Q: The target is a SiaC family regulatory phosphoprotein domain-containing protein from Bacteroidota: MRKLTYDETPDSLEVTLDKEKSRFEFYGKSLPENCNDFFNPILDWFTEYMKEPNKETIVTFKLDYFNTSSSKKLLEIFFRLQEIHKQKKNVMINWYYQKEDDDMKESGEAFAEMVVIPFKIIPY

The starting minibinder is: QQQRRDDRFLTPEERVALDAMDEAIAAVEKFRRNTGFDSGDGRRQERRMNRAARQMIREALRELRRNQ

Predicted structure:
């Protein structure tokens, strides 16, 4: 699979999706002007990846902020990751939150309850 | 046309959760249009609405799973 990378902007995430190096990483702020245009290639990438995933998939989210439309897209990513879990392959989410950011912590806890894949909710 | 992705793997419960997110998105957009504010008050209100939507989805999924 080709890797997918986006450079960070003030309103959109830095993204690295690299099957060969097992890197699945999301950083920054998510306020994209067109949420579908930003996320649809990411969702397509995971739709293809989940057909023949690595033995272990660890996805890292270290977000400063995300808007409501991005919340839906994150959930769509998690549902694709659930398909890997159904294939009996290891999948886990590392969800980072700043210690003072109660909303980000609670967001991770809420997503963890909505899906069956394990989350690690990690302060920094 | 809007949907080239294969999403047939989604369960009915997962589709309900995504539909609830669409309702939350529409509510936030209506709030932003009606208030005319794009300030910090608007961002605080959006965070509260997003949090409420997540809690509603959690409860709905708990109920569906409990009845299984």
């Amino acid at each position: 699979m080709r890797k997918l990378t986006y450079d960070e902007t003030p309103d959109s995430l830095e993204v690295t999706l690299d099957k060969e190096k097992s890197r699945f990483e999301f950083y920054g702020k998510s306020l994209p002007e067109n949420c579908n245009d930003f996320f649809n290639p990411i969702l397509d990438w995971f739709t293809e990846y989940m057909k023949e995933p690595n033995k272990e998939t660890i996805v890292t989210f270290k977000l400063d902020y995300f808007n409501t439309s991005s919340s839906k897209k994150l959930l769509e990513i998690f549902f694709r990751l659930q398909e890997i879990h159904k294939q009996k392959k290891n999948v886990m989410i590392n969800w980072y939150y700043q210690k003072e950011d109660d909303d980000m912590k609670e967001s991770g806890e809420a997503f963890a309850e909505m899906v069956v894949i394990p989350f690690k909710i990690i302060p920094y | 046309q809007q949907q080239r992705r294969d999403d047939r793997f989604l369960t009915p419960e997962e589709r309900v959760a995504l539909d609830a997110m669409d309702e939350a998105i529409a509510a936030v957009e209506k709030f932003r249009r009606n208030t005319g504010f794009d300030s910090g008050d608007g961002r605080r209100q959006e965070r509260r609405m997003n949090r409420a939507a997540r809690q509603m989805i959690r409860e709905a999924l708990r109920e569906l799973r409990r009845n299984q």

How does it sit?

A: All structures and binding outcomes here are computed, not measured. The binder's first helix lays Leu18, Met21 and Ile25 along the target's Thr68 to Phe79 stretch, with Phe9 on the preceding loop. Its second helix hydrogen-bonds to the target's Thr68 and Ser71, and offers arginines to the target's acidic Asp103, Glu106 and Glu113. Each mutant is compared with the template, the best design so far.

Q: What does E14F do?

A: It is predicted to impair binding. Glu14, on the first helix, touches the target's Phe79 and hydrogen-bonds to its Gln82. Phenylalanine keeps the Phe79 contact but cannot make the bond, a plausible reason for the decline.

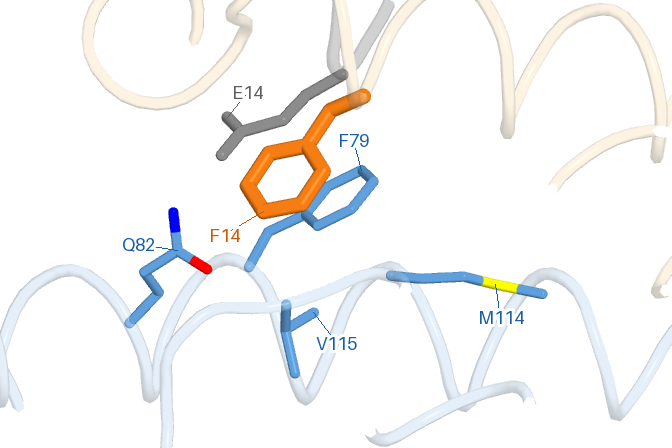
E14F near the target's Phe79 and Gln82, with the old side chain gray, the new one orange and target residues blue. In every panel, a dashed line is a polar contact in that particular model; a bond that most other predictions lack is treated as absent in the text.

Q: And L61M, on the second helix?

A: Predicted binding is essentially unchanged. Leucine and methionine both rest against the target's Met114, so either hydrophobic side chain seems adequate. Leu61 stays.

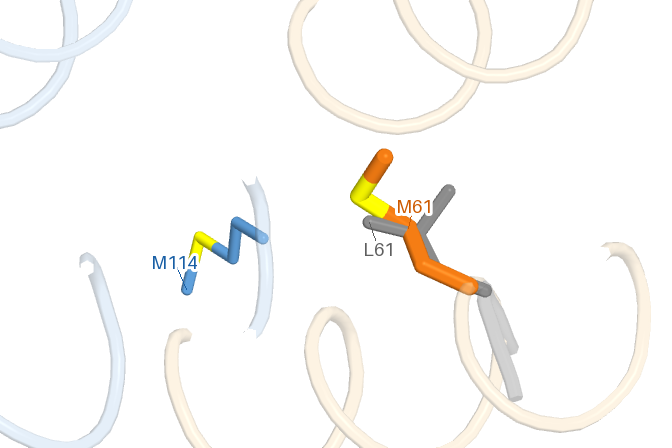
L61M beside the target's Met114.

Q: What about F31E, on the first helix?

A: This mutant is predicted to bind better and becomes the template. Neither side chain contacts the target consistently, so any effect is presumably indirect. Elsewhere, the binder's Ala17 meets the target's Phe79 and its Arg51 pairs with the target's Asp102, although Glu14 nears the like-charged target Glu83.

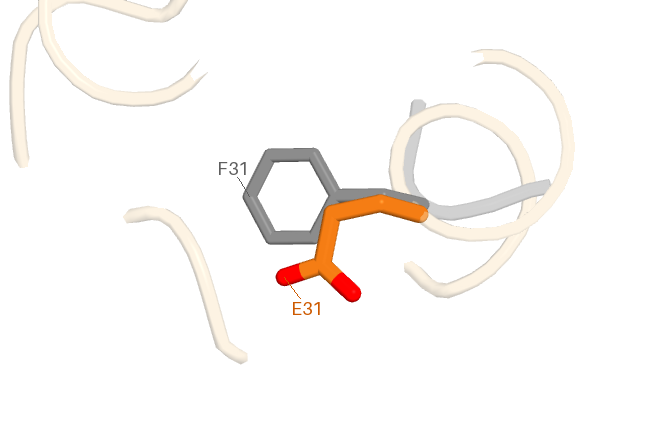
F31E, with no target residue close enough to draw.

Q: How does R51S fare?

A: It is predicted to bind worse. Arg51, on the second helix, forms that Asp102 salt bridge and lies against the target's Glu106. Serine only grazes Glu106, probably lacking the reach and charge this acidic patch favors.

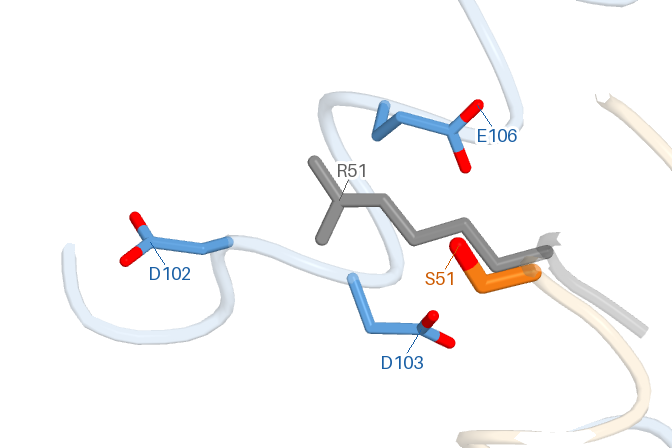
R51S with the target's Asp102, Asp103 and Glu106.

Q: And R54K, one turn along?

A: The mutation is predicted to impair binding. Arg54 forms salt bridges with the target's Asp103 and Glu106 and a hydrogen bond with its Ser107. Lysine nestles against the target's Ala110, Phe111 and Met114 but makes none of those bonds. Charge alone seems insufficient without arginine's longer, forked tip.

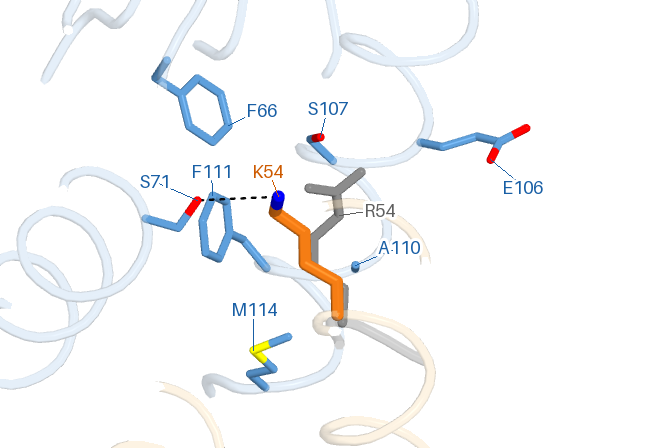
R54K among the target's Glu106, Ser107, Ala110, Phe111 and Met114.

Q: What happens with R47S?

A: Predicted binding holds steady, and the template is kept. Arg47 on the second helix leans on the target's Tyr65, which serine merely brushes, so that contact appears dispensable.

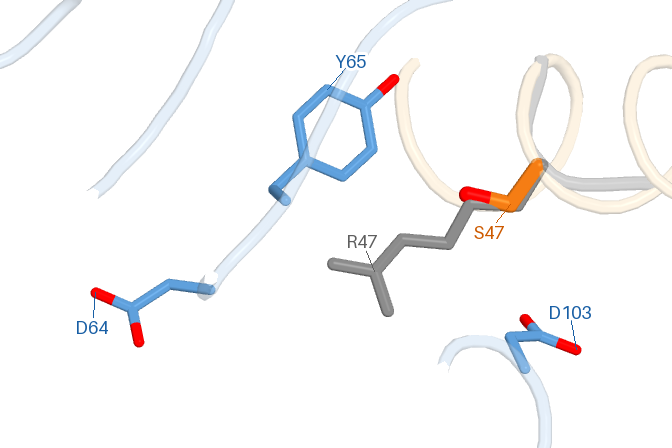
R47S near the target's Tyr65 and Asp103.

Q: What about A17Q, on the first helix?

A: It is predicted to bind far worse. Glutamine keeps alanine's contact with the target's Phe79 and adds a hydrogen bond to the backbone of its Met114. However, the binder's Val28 loses touch with the target's Thr68, and Glu46 loses a hydrogen bond to it. The larger side chain may nudge the binder out of position.

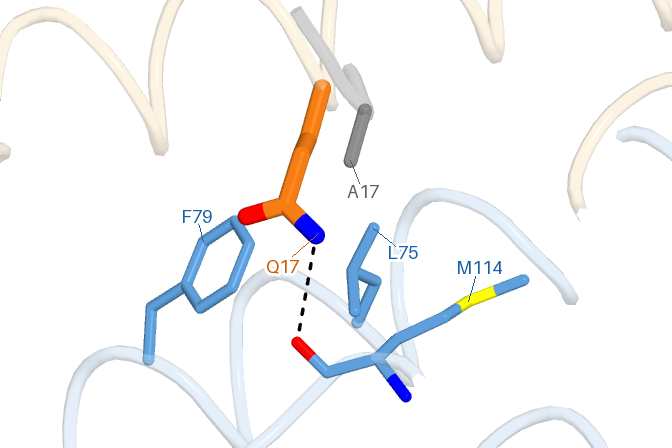
A17Q beside the target's Leu75, Phe79 and Met114.

Q: And M21Y, on the same helix?

A: This is predicted to improve binding, and Tyr21 joins Glu31 in the template. Methionine here touches the target's Ser71 and Lys72; tyrosine also reaches its Leu75 and Phe111, suggesting that the ring fills a hydrophobic space between target helices. The binder's Asn50 shifts its hydrogen bond from Thr68 to Ser71, while the Ala17 contact and Arg51's salt bridge disappear.

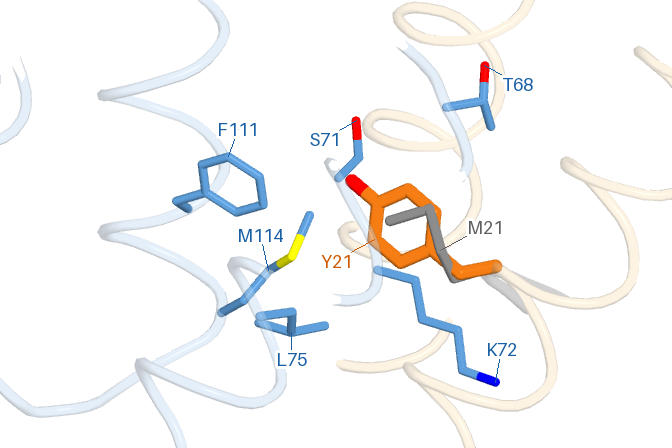
M21Y among the target's Ser71, Lys72, Leu75 and Phe111.

Q: What does R54F do?

A: The mutant is predicted to bind much worse. Phenylalanine touches the target's Ala110, Phe111 and Met114, but gives up arginine's salt bridges to Asp103 and Glu106. As with lysine, added nonpolar contact apparently cannot replace them.

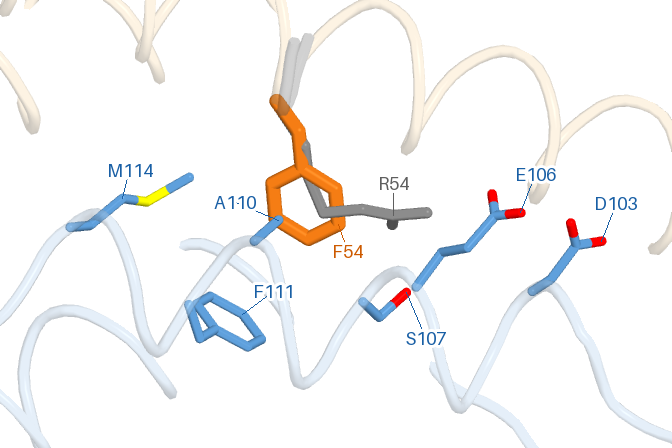
R54F with the target's Asp103, Glu106, Ala110, Phe111 and Met114.

Q: How about I25V?

A: It is predicted to impair binding. Ile25, on the first helix, spans the target's Thr68, Ser69 and Lys72. Valine, one carbon smaller, no longer reaches Lys72, which likely loosens the fit.

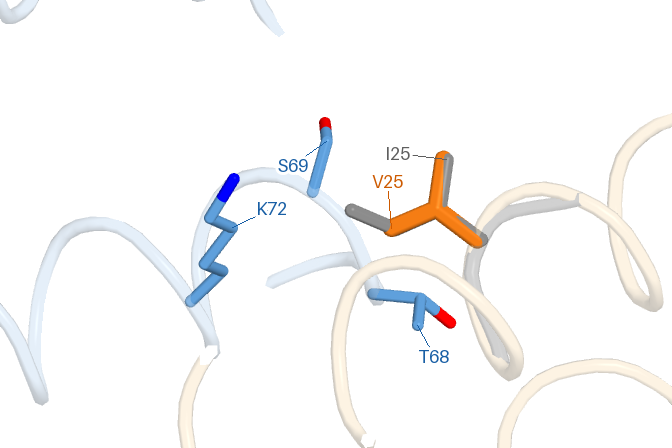
I25V against the target's Thr68, Ser69 and Lys72.

Q: And N50L, on the second helix?

A: Predicted binding falls sharply. Asn50 touches the target's Thr68 and hydrogen-bonds to its Ser71. Leucine touches both and adds the target's Phe66, but cannot make that bond. Although the binder's Tyr21 now bonds to Ser71, this site seems to need a polar side chain.

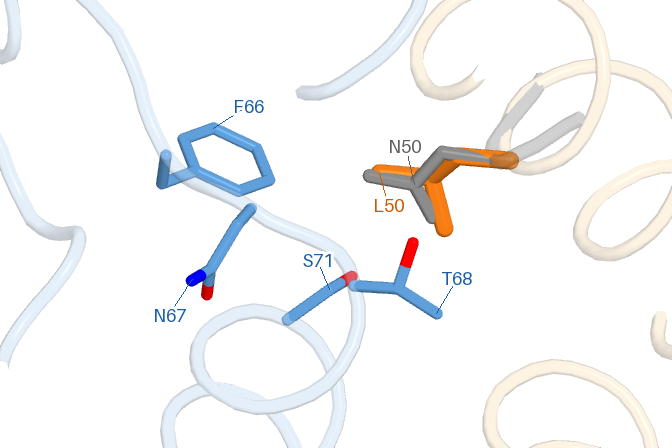
N50L with the target's Phe66, Thr68 and Ser71.

Q: What comes of R43E?

A: It makes no real difference to predicted binding and is not kept. Either side chain at this second-helix position rests on the target's Tyr65, so the charge appears unimportant.

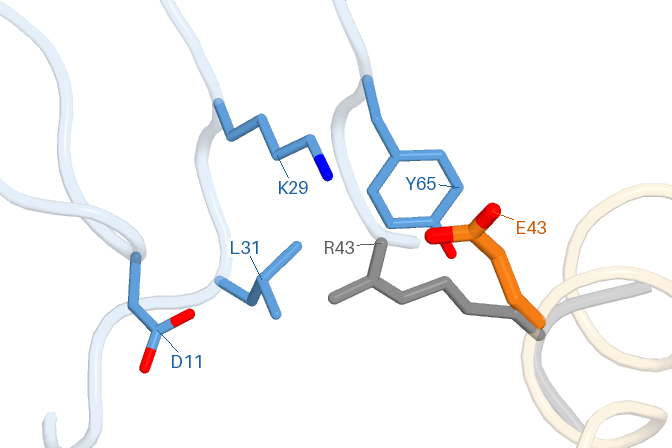
R43E near the target's Lys29, Leu31 and Tyr65.

Q: What about F9K, in the loop?

A: The mutant is predicted to bind about equally well. Phe9 lies against the target's Met50, Phe79, Arg80 and Glu83, whereas lysine finds no stable partner. The binder's Arg8 gains a salt bridge to Glu83, but the contacts do not fully explain the tolerance. Phe9 remains.

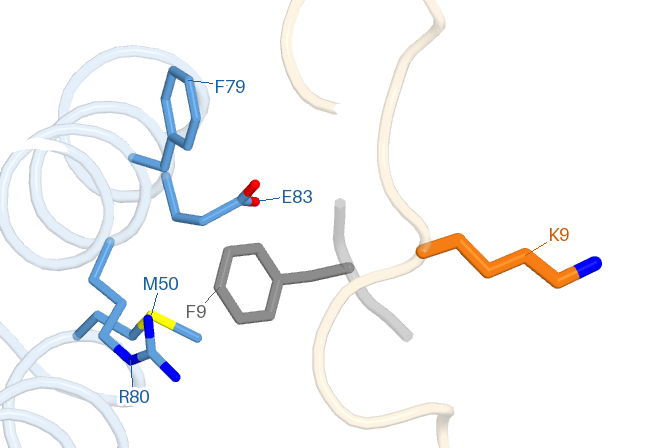
F9K with the target's Met50, Phe79, Arg80 and Glu83.

Q: And E14H?

A: Predicted binding stays level, so Glu14 is retained. Histidine preserves both the contact with the target's Phe79 and the hydrogen bond to its Gln82. Taken with E14F, this suggests that the bond matters more than the negative charge.

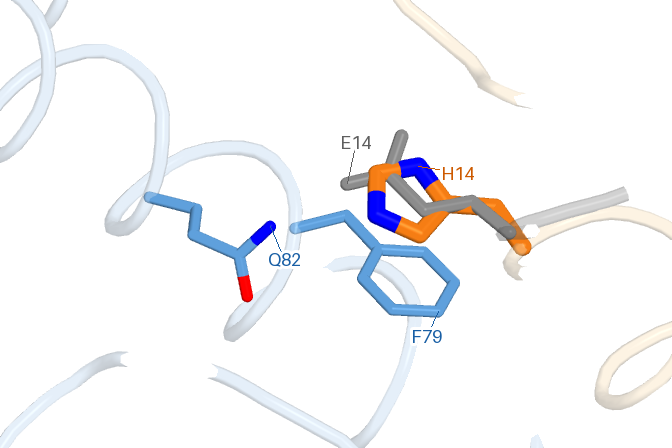
E14H beside the target's Phe79 and Gln82.

Q: How does E46T fare?

A: It is predicted to impair binding severely. Glu46, on the second helix, touches the target's Asn67 and hydrogen-bonds to both the backbone and side chain of its Thr68. Threonine, apparently too short for this, only skims the target's Tyr65. The binder's Arg58 also loses its salt bridge to the target's Glu106.

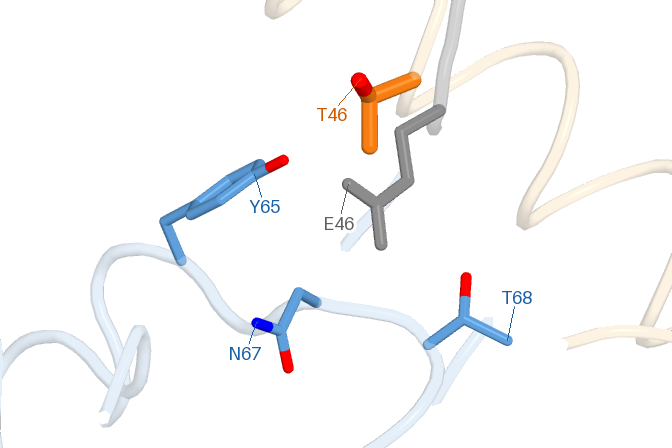
E46T near the target's Tyr65, Asn67 and Thr68.

Q: What does L18K do?

A: This mutant is predicted to bind far worse. Leu18 sits among the target's Lys72, Leu75, Glu76 and Phe79. Lysine keeps only Lys72, placing like charges together, and the binder's Phe9 loses contacts too. Lost hydrophobic burial and repulsion probably both contribute.

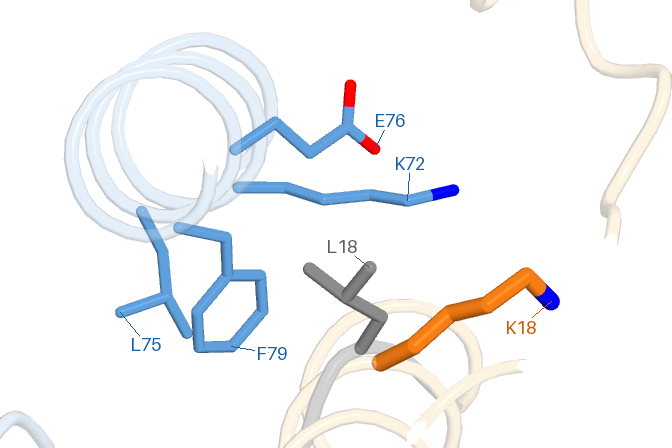
L18K among the target's Lys72, Leu75, Glu76 and Phe79.

Q: And F9Q?

A: Predicted binding is much the same, leaving the template unchanged. Glutamine, like lysine, abandons the patch around the target's Phe79, and the binder's Leu10 lets go as well. These loop contacts seem to contribute little.

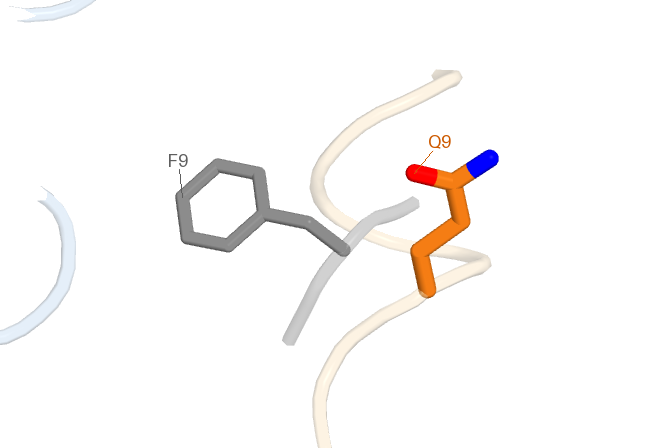
F9Q, with the old binder laid onto the new pose and no target residue close enough to draw.

Q: What about R43K?

A: There is no appreciable change in predicted binding, and Arg43 stays. Lysine has only a glancing contact with the target's Tyr65, again suggesting that little depends on it.

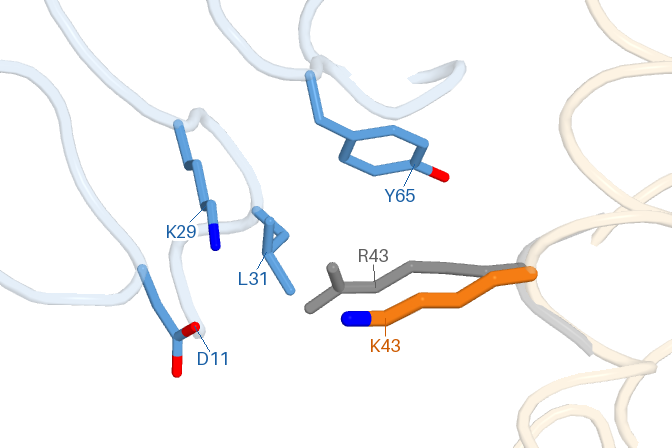
R43K near the target's Lys29, Leu31 and Tyr65.

Q: And Y21G?

A: It is predicted to bind worse. Glycine gives up tyrosine's contacts with the target's Ser71, Leu75 and Phe111 and scarcely meets Lys72. That likely leaves a gap, and glycine also tends to destabilize helices.

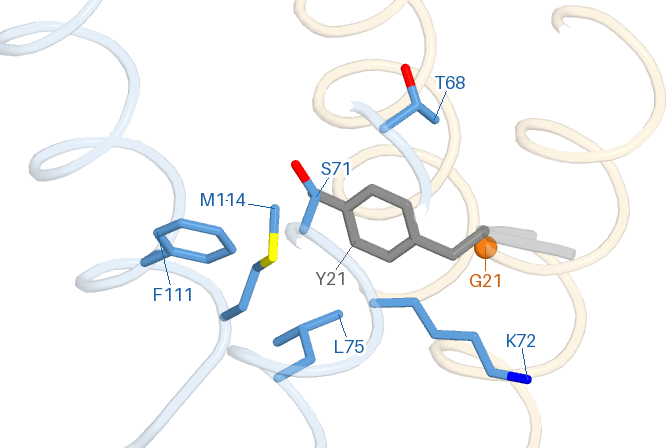
Y21G with the target's Ser71, Lys72, Leu75 and Phe111.

Q: Which design comes out best overall?

A: The one carrying F31E and M21Y, predicted to bind far better than the start: QQQRRDDRFLTPEERVALDAYDEAIAAVEKERRNTGFDSGDGRRQERRMNRAARQMIREALRELRRNQ

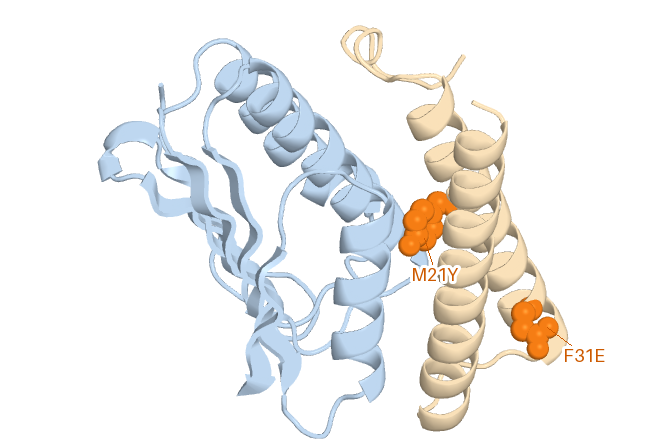
The final complex, target pale blue and binder pale orange, with the side chains changed from the start as orange spheres.

Q: What does this target want from a binder?

A: On the first helix, the predictions favor a snug, largely hydrophobic face: Leu18 against the target's Leu75 and Phe79, a large ring at 21 reaching its Phe111, and Ile25 extending to its Lys72. They prefer a hydrogen-bonding residue at 14, alanine over glutamine at 17 and, for unclear reasons, glutamate over phenylalanine at 31.

On the second helix, they favor Glu46 and Asn50 bonding to the target's Thr68 and Ser71, and arginines at 51 and 54 facing the acidic patch around its Glu106. Binder positions 9, 43, 47 and 61 tolerate the substitutions tried. The predictions argue against lysine at 18, shortening 21, 25, 46 or 51, and trading the polar bonds at 14, 50 or 54 for hydrophobic contact.